# Designing a minibinder for an AraC-type DNA-binding domain

How do you cover a greasy helical surface when charged side chains line its edges? Exposed phenylalanines and leucines invite nonpolar partners, but burying a neighboring lysine or arginine costs energy unless something replaces the water around it. That is the problem posed by our target, an AraC-type DNA-binding domain from Eubacteriales.

Here is the target: MSRPYLSAKFSREAGISLTDFILKQKTEEAKRLLRCSDKSAAAISSYLGFSSQSHFSRVFRKYSGKTPAGYRDKYQR

And here is our starting minibinder: SELPKHIRGPIPALTAAGINPSMSFDEIIEVAAKVILKQLEKVKKAGVPEKKYEEYLGFFIAVLFESAKIAGIKLSPEQEEKAVKVFKERYKQ

This is the structural model for those sequences.
């Protein structure tokens, strides 16, 4: 099966794009790491498999409404 | 968008670190095969009917390819097809 076919199949069945689903999942893990560790945004970005810290920060803001630093400031223990 | 619990947990494992742009195609395949097969074992232990195993394999492969794209890894369509063949072959072992 081709990648476009598999992505389209997921979208029809799940009601969201596969990419958005993956990015949402990465964002939830990033929230946990920001709350529960001192890992830098660069380290979190690399750990979660983003191509750049800037891409990670845009994605994180899109799905959480905050920058990584802002989220940590508000929610870190 | 509600996915079954037996695949919601594996998705973070498939999307987590372990694949990066400095890896060769062969290295990506080795890491990916181990992760995909481990997640399929969880599907089997959850009592999913055997007739659905190839559907779950296909889903995990799709998650892997999107995760590679997010990591900035450029796989050609030919490389993706080759990877699918490898994953299916190892699955049937």
């Amino acid at each position: 099966m081709s990648r476009p076919y598999l992505s389209a199949k997921f979208s029809r069945e799940a009601g969201i794009s596969l990419t958005d689903f993956i990015l949402k999942q990465k964002t939830e893990e990033a929230k946990r790491l920001l709350r529960c560790s001192d890992k830098s945004a660069a380290a979190i970005s690399s750990y979660l498999g983003f191509s750049s810290q800037s891409h990670f920060s845009r994605v994180f803001r899109k799905y959480s409404g905050k920058t990584p630093a802002g989220y940590r400031d508000k929610y870190q223990r | 968008s509600e996915l079954p619990k037996h695949i919601r947990g594996p998705i973070p494992a498939l999307t987590a670190a372990g694949i990066n742009p400095s890896m060769s195609f062969d290295e990506i395949i080795e890491v990916a095969a181990k992760v995909i097969l481990k997640q399929l074992e969880k599907v089997k232990k959850a009592g999913v009917p055997e007739k659905k195993y190839e559907e779950y394999l296909g889903f995990f492969i799709a998650v892997l390819f999107e995760s590679a794209k997010i990591a900035g890894i450029k796989l050609s369509p030919e490389q993706e097809e080759k990877a699918v063949k490898v994953f299916k072959e190892r699955y049937k072992q």

Every structure and every shift in binding you will meet is computed, and none is measured. A script picks the changes, and each mutant is built on the best design so far, the current lead, and compared with it.

At the outset, binder helices 1 and 3 lie against the target's Phe10, Phe21 and Ile22. The end of helix 3 reaches the target's Gly49–Ser51 loop, and helix 4 reaches its Arg3.

## The nonpolar face and its borders

Engineered into the current lead, S1D+F59E is predicted to loosen binding sharply. The model cannot place this mutant reliably, so we reason from the old contacts. Binder Ser1 has no steady partner, while Phe59 rests against the target's Phe10. A carboxylate beside that ring is the likelier problem.

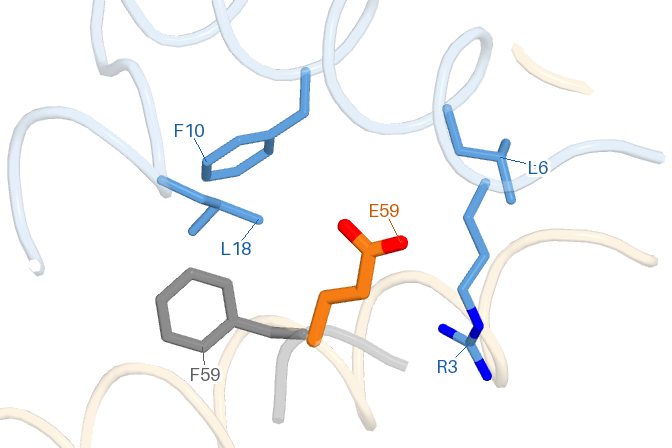
F59E near the target's Arg3, Leu6, Phe10 and Leu18, with the old side chain gray, the new one orange and target residues blue. Dashes in these pictures mark polar contacts in a single prediction; some don't hold up in repeat predictions, and the text doesn't count them.

In simulations, S1D+I70V+E80G is predicted to bind far less favorably, again with no trustworthy geometry. Binder Ile70 nestles among the target's Ile22, Leu23, Lys26 and Phe50, a space valine may underfill. Glycine removes Glu80's salt bridge to the target's Arg3 and may weaken helix 4.

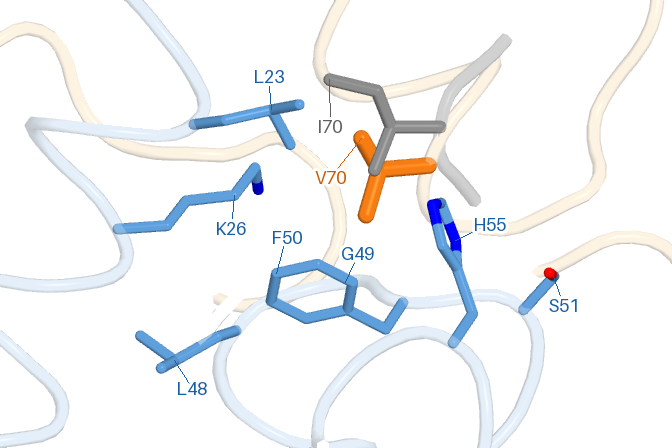
I70V with the target's Leu23, Lys26 and Phe50.

Under T15V+F65Y+A71L, predicted affinity falls steeply and the placement is uncertain. All these binder positions make backbone hydrogen bonds, to the target's Lys26, Arg3 and Gly49 respectively. New side chains could disturb such close approaches, but we cannot say which does.

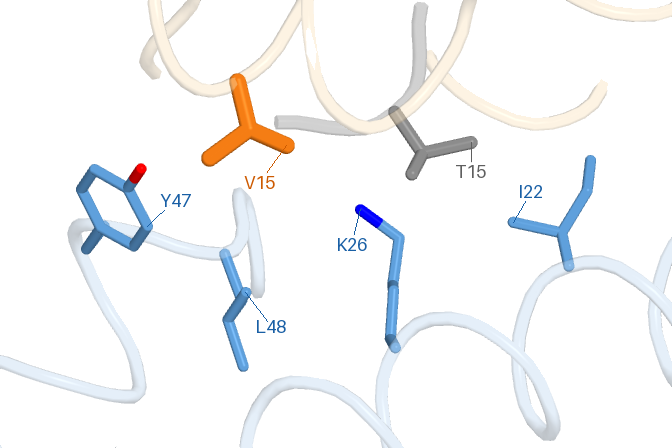
T15V beside the target's Ile22, Lys26, Tyr47 and Leu48.

Built into the current lead, K69Q+V84L roughly preserves predicted binding. Binder Lys69 only grazes the target's Arg3, whereas neutral Gln69 hydrogen-bonds to it. Leu84 brushes the target's Met1, and binder Ala71 settles against Gly49. These additions bring no clear gain, so we keep the starting design.

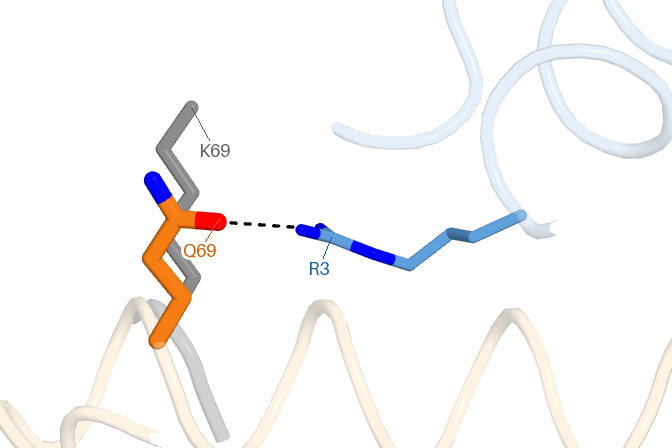
K69Q next to the target's Arg3.

The simulated A71L+E80K mutant is expected to bind far less favorably and finds no dependable position. Leucine may crowd the binder's approach to the target's Gly49, and Lys80 puts a positive charge where glutamate paired with the target's Arg3.

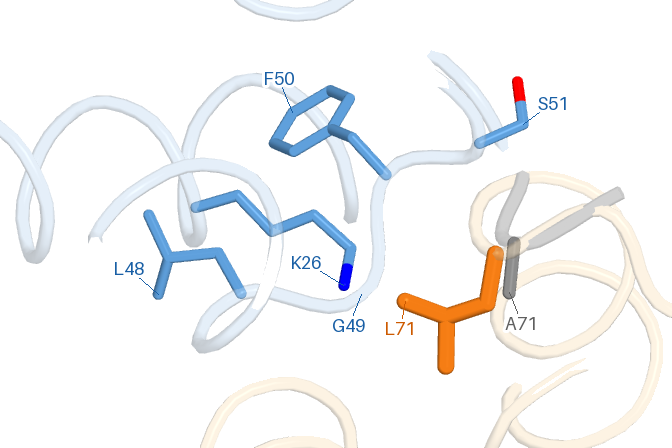
A71L at the target's Gly49, Phe50 and Ser51.

Under E55D+E80A+V84M, computed affinity drops heavily, leaving the arrangement unresolved. Asp55 keeps the negative charge that sits near the target's Glu13, Ala80 gives up the Arg3 salt bridge, and Val84 has no steady contact to lose. The old contacts do not single out a cause.

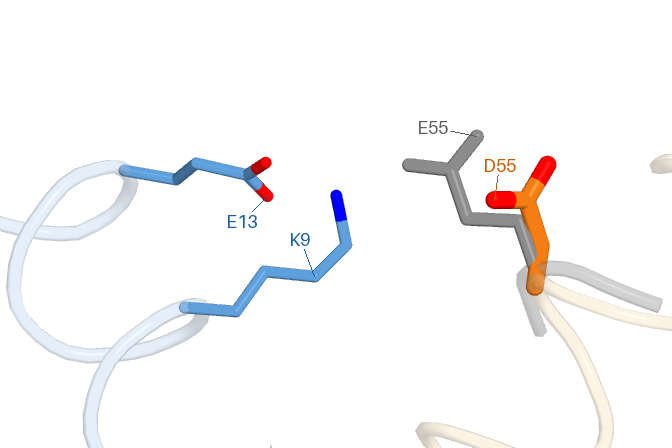
E55D near the target's Lys9 and Glu13.

## Helix 3 along the target's Thr19 and Ile22

Introduced into the current lead, G58L+E66L+I70W is predicted to weaken binding greatly, with no credible complex. Binder Glu66 pairs with the target's Arg3, hydrogen-bonds to Thr19 and leans on Ile22; leucine can offer only the last. Trp70 may be too large for its niche, and Leu58 adds bulk near the target's Leu6.

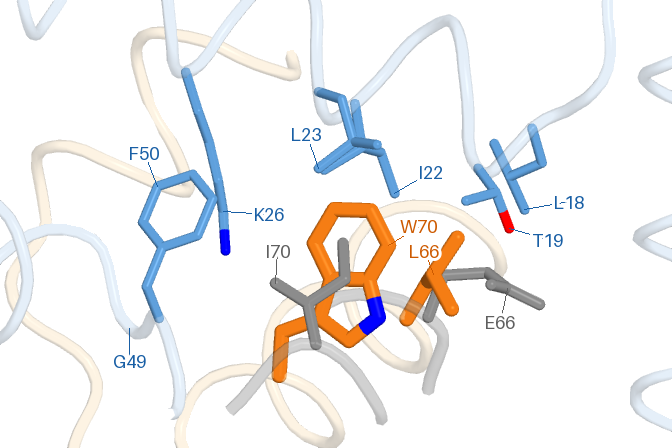
I70W and E66L among the target's Thr19, Ile22, Leu23 and Phe50.

In simulations, E55Q+E66M is predicted to bind much less favorably and cannot be placed with confidence. Gln55 should ease repulsion from the target's Glu13, so suspicion falls on Met66, which has glutamate's reach without its polar tip.

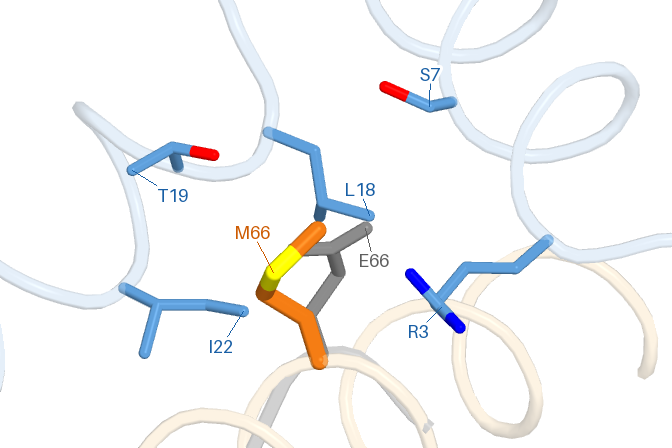
E66M facing the target's Arg3, Thr19 and Ile22.

Under E66S+A71G, expected affinity plunges, and no reliable structure emerges. Serine is polar but probably too short to span the target's Arg3 and Thr19. Glycine may slacken the helix end that meets the target's Gly49.

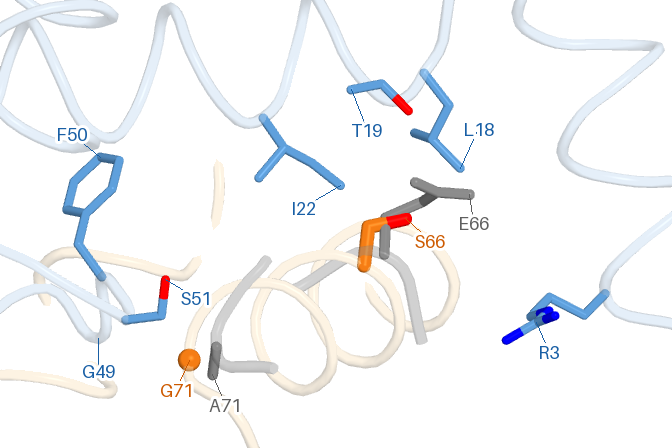
E66S and A71G with the target's Arg3, Thr19 and Gly49.

Added to the current lead, V63M+E66D+E80S loosens predicted binding severely, with the fit again undefined. Met63 enlarges a residue that skims the target's Leu18 and Ile22. Asp66 keeps the charge but shortens its reach, while Ser80 drops the other acid serving the target's Arg3.

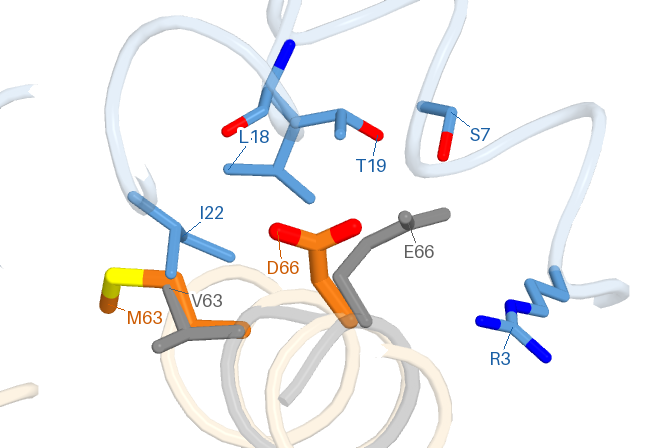
E66D and V63M near the target's Arg3, Leu18, Thr19 and Ile22.

In simulations, E55K+A71V+E80P is expected to bind far less favorably, without a settled orientation. Lys55 could complement the target's Glu13, but its Lys9 is also nearby. Valine brings branching to the Gly49 contact, and proline both removes the Arg3 salt bridge and tends to distort helices.

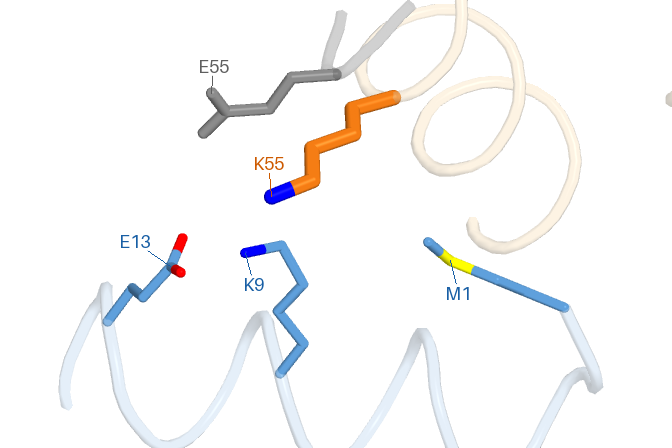
E55K near the target's Met1, Lys9 and Glu13.

Under F65D+A71N+V84L, predicted affinity goes far down and the docking is unreliable. Leu84 was tolerated earlier, which points toward the other changes. Asp65 could attract the target's Arg3 but loses the ring lying along it, and Asn71 may fit poorly against the target's loop.

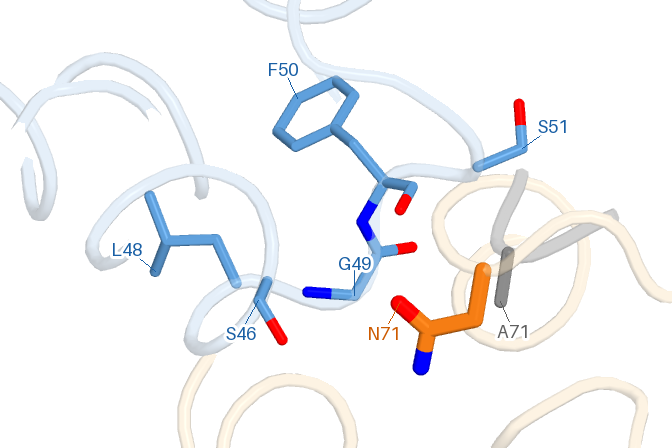
A71N beside the target's Gly49, Phe50 and Ser51.

Engineered into the current lead, A62L+I70L is predicted to tighten binding greatly. Binder Ala62 touches only the target's Leu6, while Leu62 also reaches Arg3 and Leu18, plausibly filling empty space. Leu70 gives up the target's Ile22 and gains Gly49, keeping Leu23, Lys26, Phe50 and the backbone bond to Ser51.

The whole binder shifts, too. Its Ser1 and Leu3 meet the target's Glu13, and its Glu55 escapes that like charge. We cannot divide the credit between the leucines, and both go forward in the new lead.

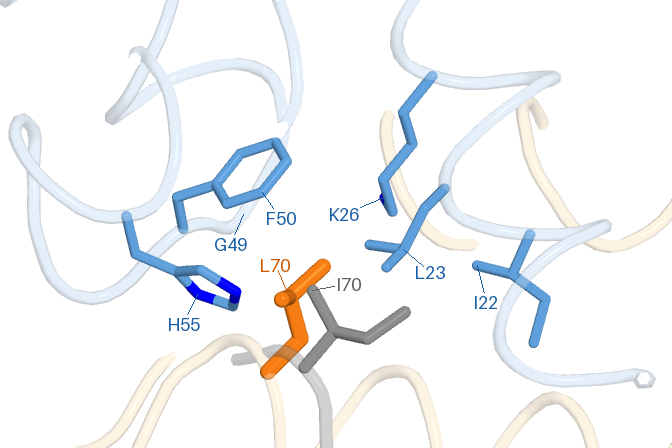
I70L among the target's Ile22, Leu23, Lys26, Gly49 and Phe50.

## Helix 1 and the rim of the site

In simulations, P12R+T15D+G58E is predicted to bind more favorably than the current lead. Binder Thr15 hydrogen-bonds to the target's Lys26; Asp15 makes that a salt bridge, keeping contact with Leu48 but not Tyr47. Glu58 lies along the target's Met1 and Leu6, which glycine could hardly do, and hydrogen-bonds to Met1's backbone. Arg12 just reaches the target's Gln25. These gains apparently outweigh some lost nonpolar contacts, and all the changes carry forward.

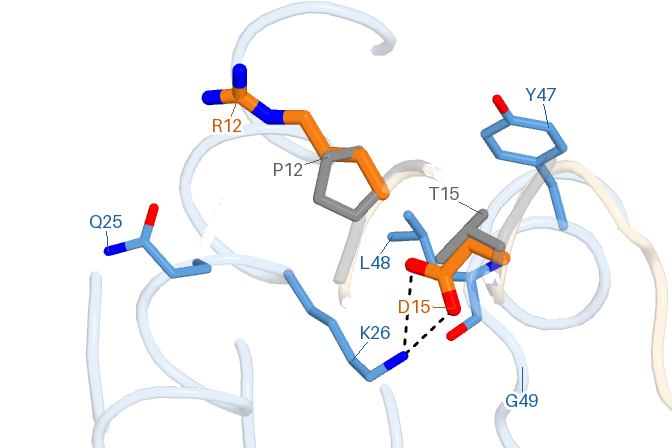
T15D and P12R near the target's Gln25, Lys26, Tyr47 and Leu48.

Under P4F+K88L, predicted affinity goes down. Binder Phe4 keeps proline's contacts with the target's Ala14 and Phe21 and adds Ile16, while position 88 stays out of contact. Binder Ser1 and Glu58 lose their hydrogen bonds to the target, which may contribute. We keep neither change.

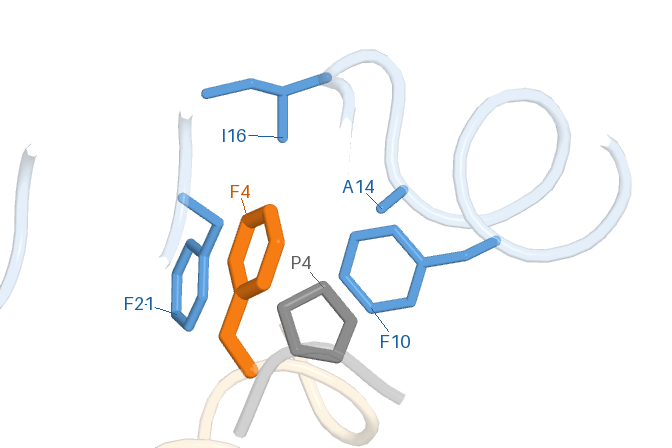
P4F with the target's Phe10, Ala14, Ile16 and Phe21.

Built into the current lead, P4F+P10L tightens predicted binding. This time binder Phe4 spreads across the target's Phe10, Glu13, Ala14 and Phe21. Binder Ile7 regains the target's Phe10, Val63 regains Leu18, and Glu55 pairs with Lys9, although Ser1 again lets go.

So the same phenylalanine fares differently in different company. Leu10 has no steady target contact; replacing proline may let helix 1 seat the ring better, though that is an inference. This mutant becomes the current lead.

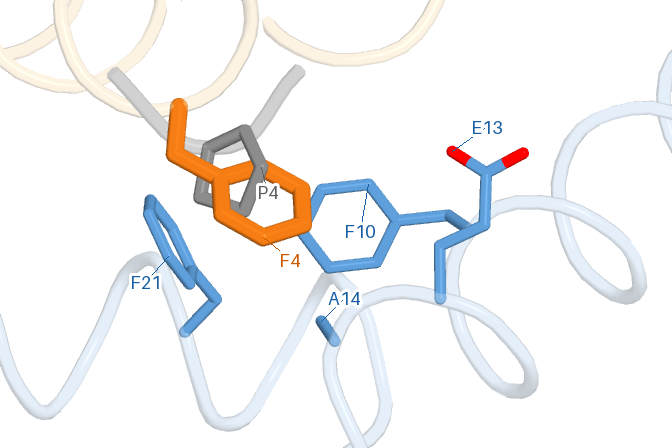
P4F against the target's Phe10, Glu13, Ala14 and Phe21.

In simulations, I11L+A16F+E80A is expected to bind about as favorably as the current lead, which stays. Binder Leu11 loses the target's Phe21, and Phe16 only grazes Tyr47, as alanine does. A salt bridge appears between binder Arg12 and the target's Glu29, while those from Glu55 and Glu80 vanish. Glu80 thus looks dispensable here, perhaps because the current lead's Glu81 also pairs with the target's Arg3.

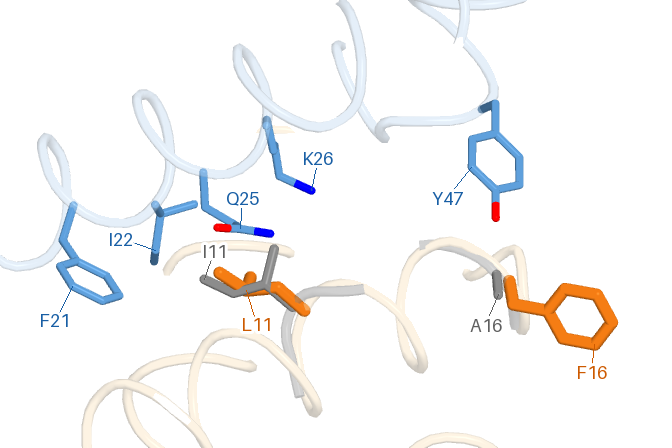
I11L and A16F near the target's Phe21, Ile22, Gln25 and Tyr47.

## The nonpolar contacts of helices 1 and 3

Under F4I+E55D+L70F, computed affinity falls sharply. Binder Ile4 loses the target's Phe10 and Glu13, and Asp55 keeps its Lys9 salt bridge but leaves Met1. Phe70 adds the target's Thr19 and Ile22, yet touching more need not mean fitting better. The smaller footprint at position 4 or the ring at 70 could be responsible.

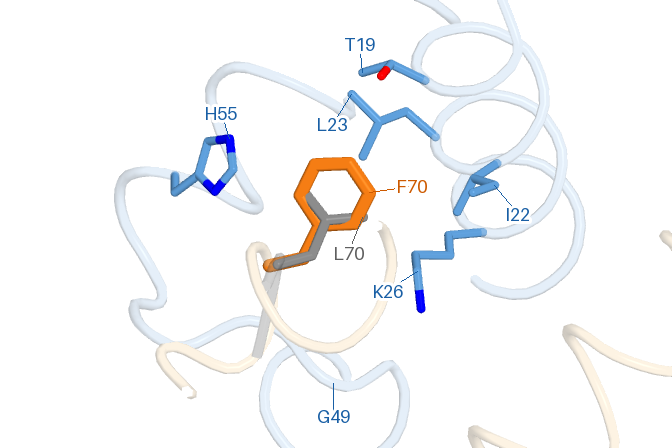
L70F among the target's Thr19, Ile22, Leu23 and Lys26.

Introduced into the current lead, I11L+E58W+V63Y is predicted to loosen binding greatly. Binder Leu11 again loses the target's Phe21, which was tolerated before, and Trp58 still meets only Leu6. Tyr63 extends from the target's Leu18 to Phe10 and Ile22, while binder Ile7 loses Phe10 and Leu62 loses Leu18. The large ring may be wedging its neighbors away.

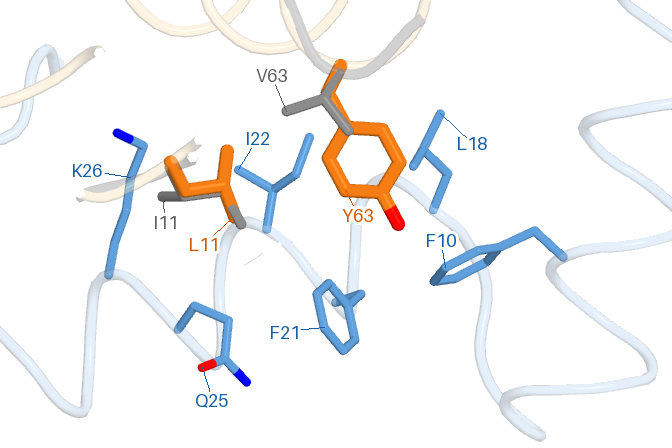
I11L and V63Y with the target's Phe10, Leu18, Phe21 and Ile22.

## The whole interface

The best design carries P4F+P10L+P12R+T15D+G58E+A62L+I70L. It has a confidently modelled interface and is predicted to bind far better than the start.

Its sequence is: SELFKHIRGLIRALDAAGINPSMSFDEIIEVAAKVILKQLEKVKKAGVPEKKYEEYLEFFILVLFESAKLAGIKLSPEQEEKAVKVFKERYKQ

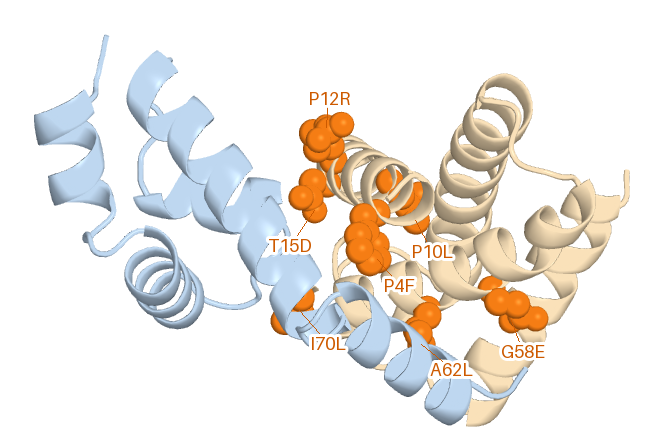
The final complex, with the target pale blue, the binder pale orange and side chains that differ from the start as orange spheres.

What does this target want? The predictions favor a closely fitted nonpolar center. Binder Phe4, Ile7, Ile11 and Phe59 cover the patch around the target's Phe10 and Phe21, while Leu62 and a modest Val63 serve the Leu6 and Leu18 region. At the target's loop, they favor leucine at binder position 70 and alanine at 71, with backbone hydrogen bonds to Ser51 and Gly49.

Around that center, they favor acids facing the target's basic residues: binder Asp15 at Lys26, Glu55 at Lys9, and Glu80 or Glu81 at Arg3. Binder Phe65 lies along that arginine, and Glu66 supplies a long polar side chain for the target's Thr19.

They argue against charge at binder position 59, aromatic rings at 63 or 70, and replacing Glu66 or Ala71. Since these changes always come with others, take them as cautions about combinations, with the share of each still uncertain.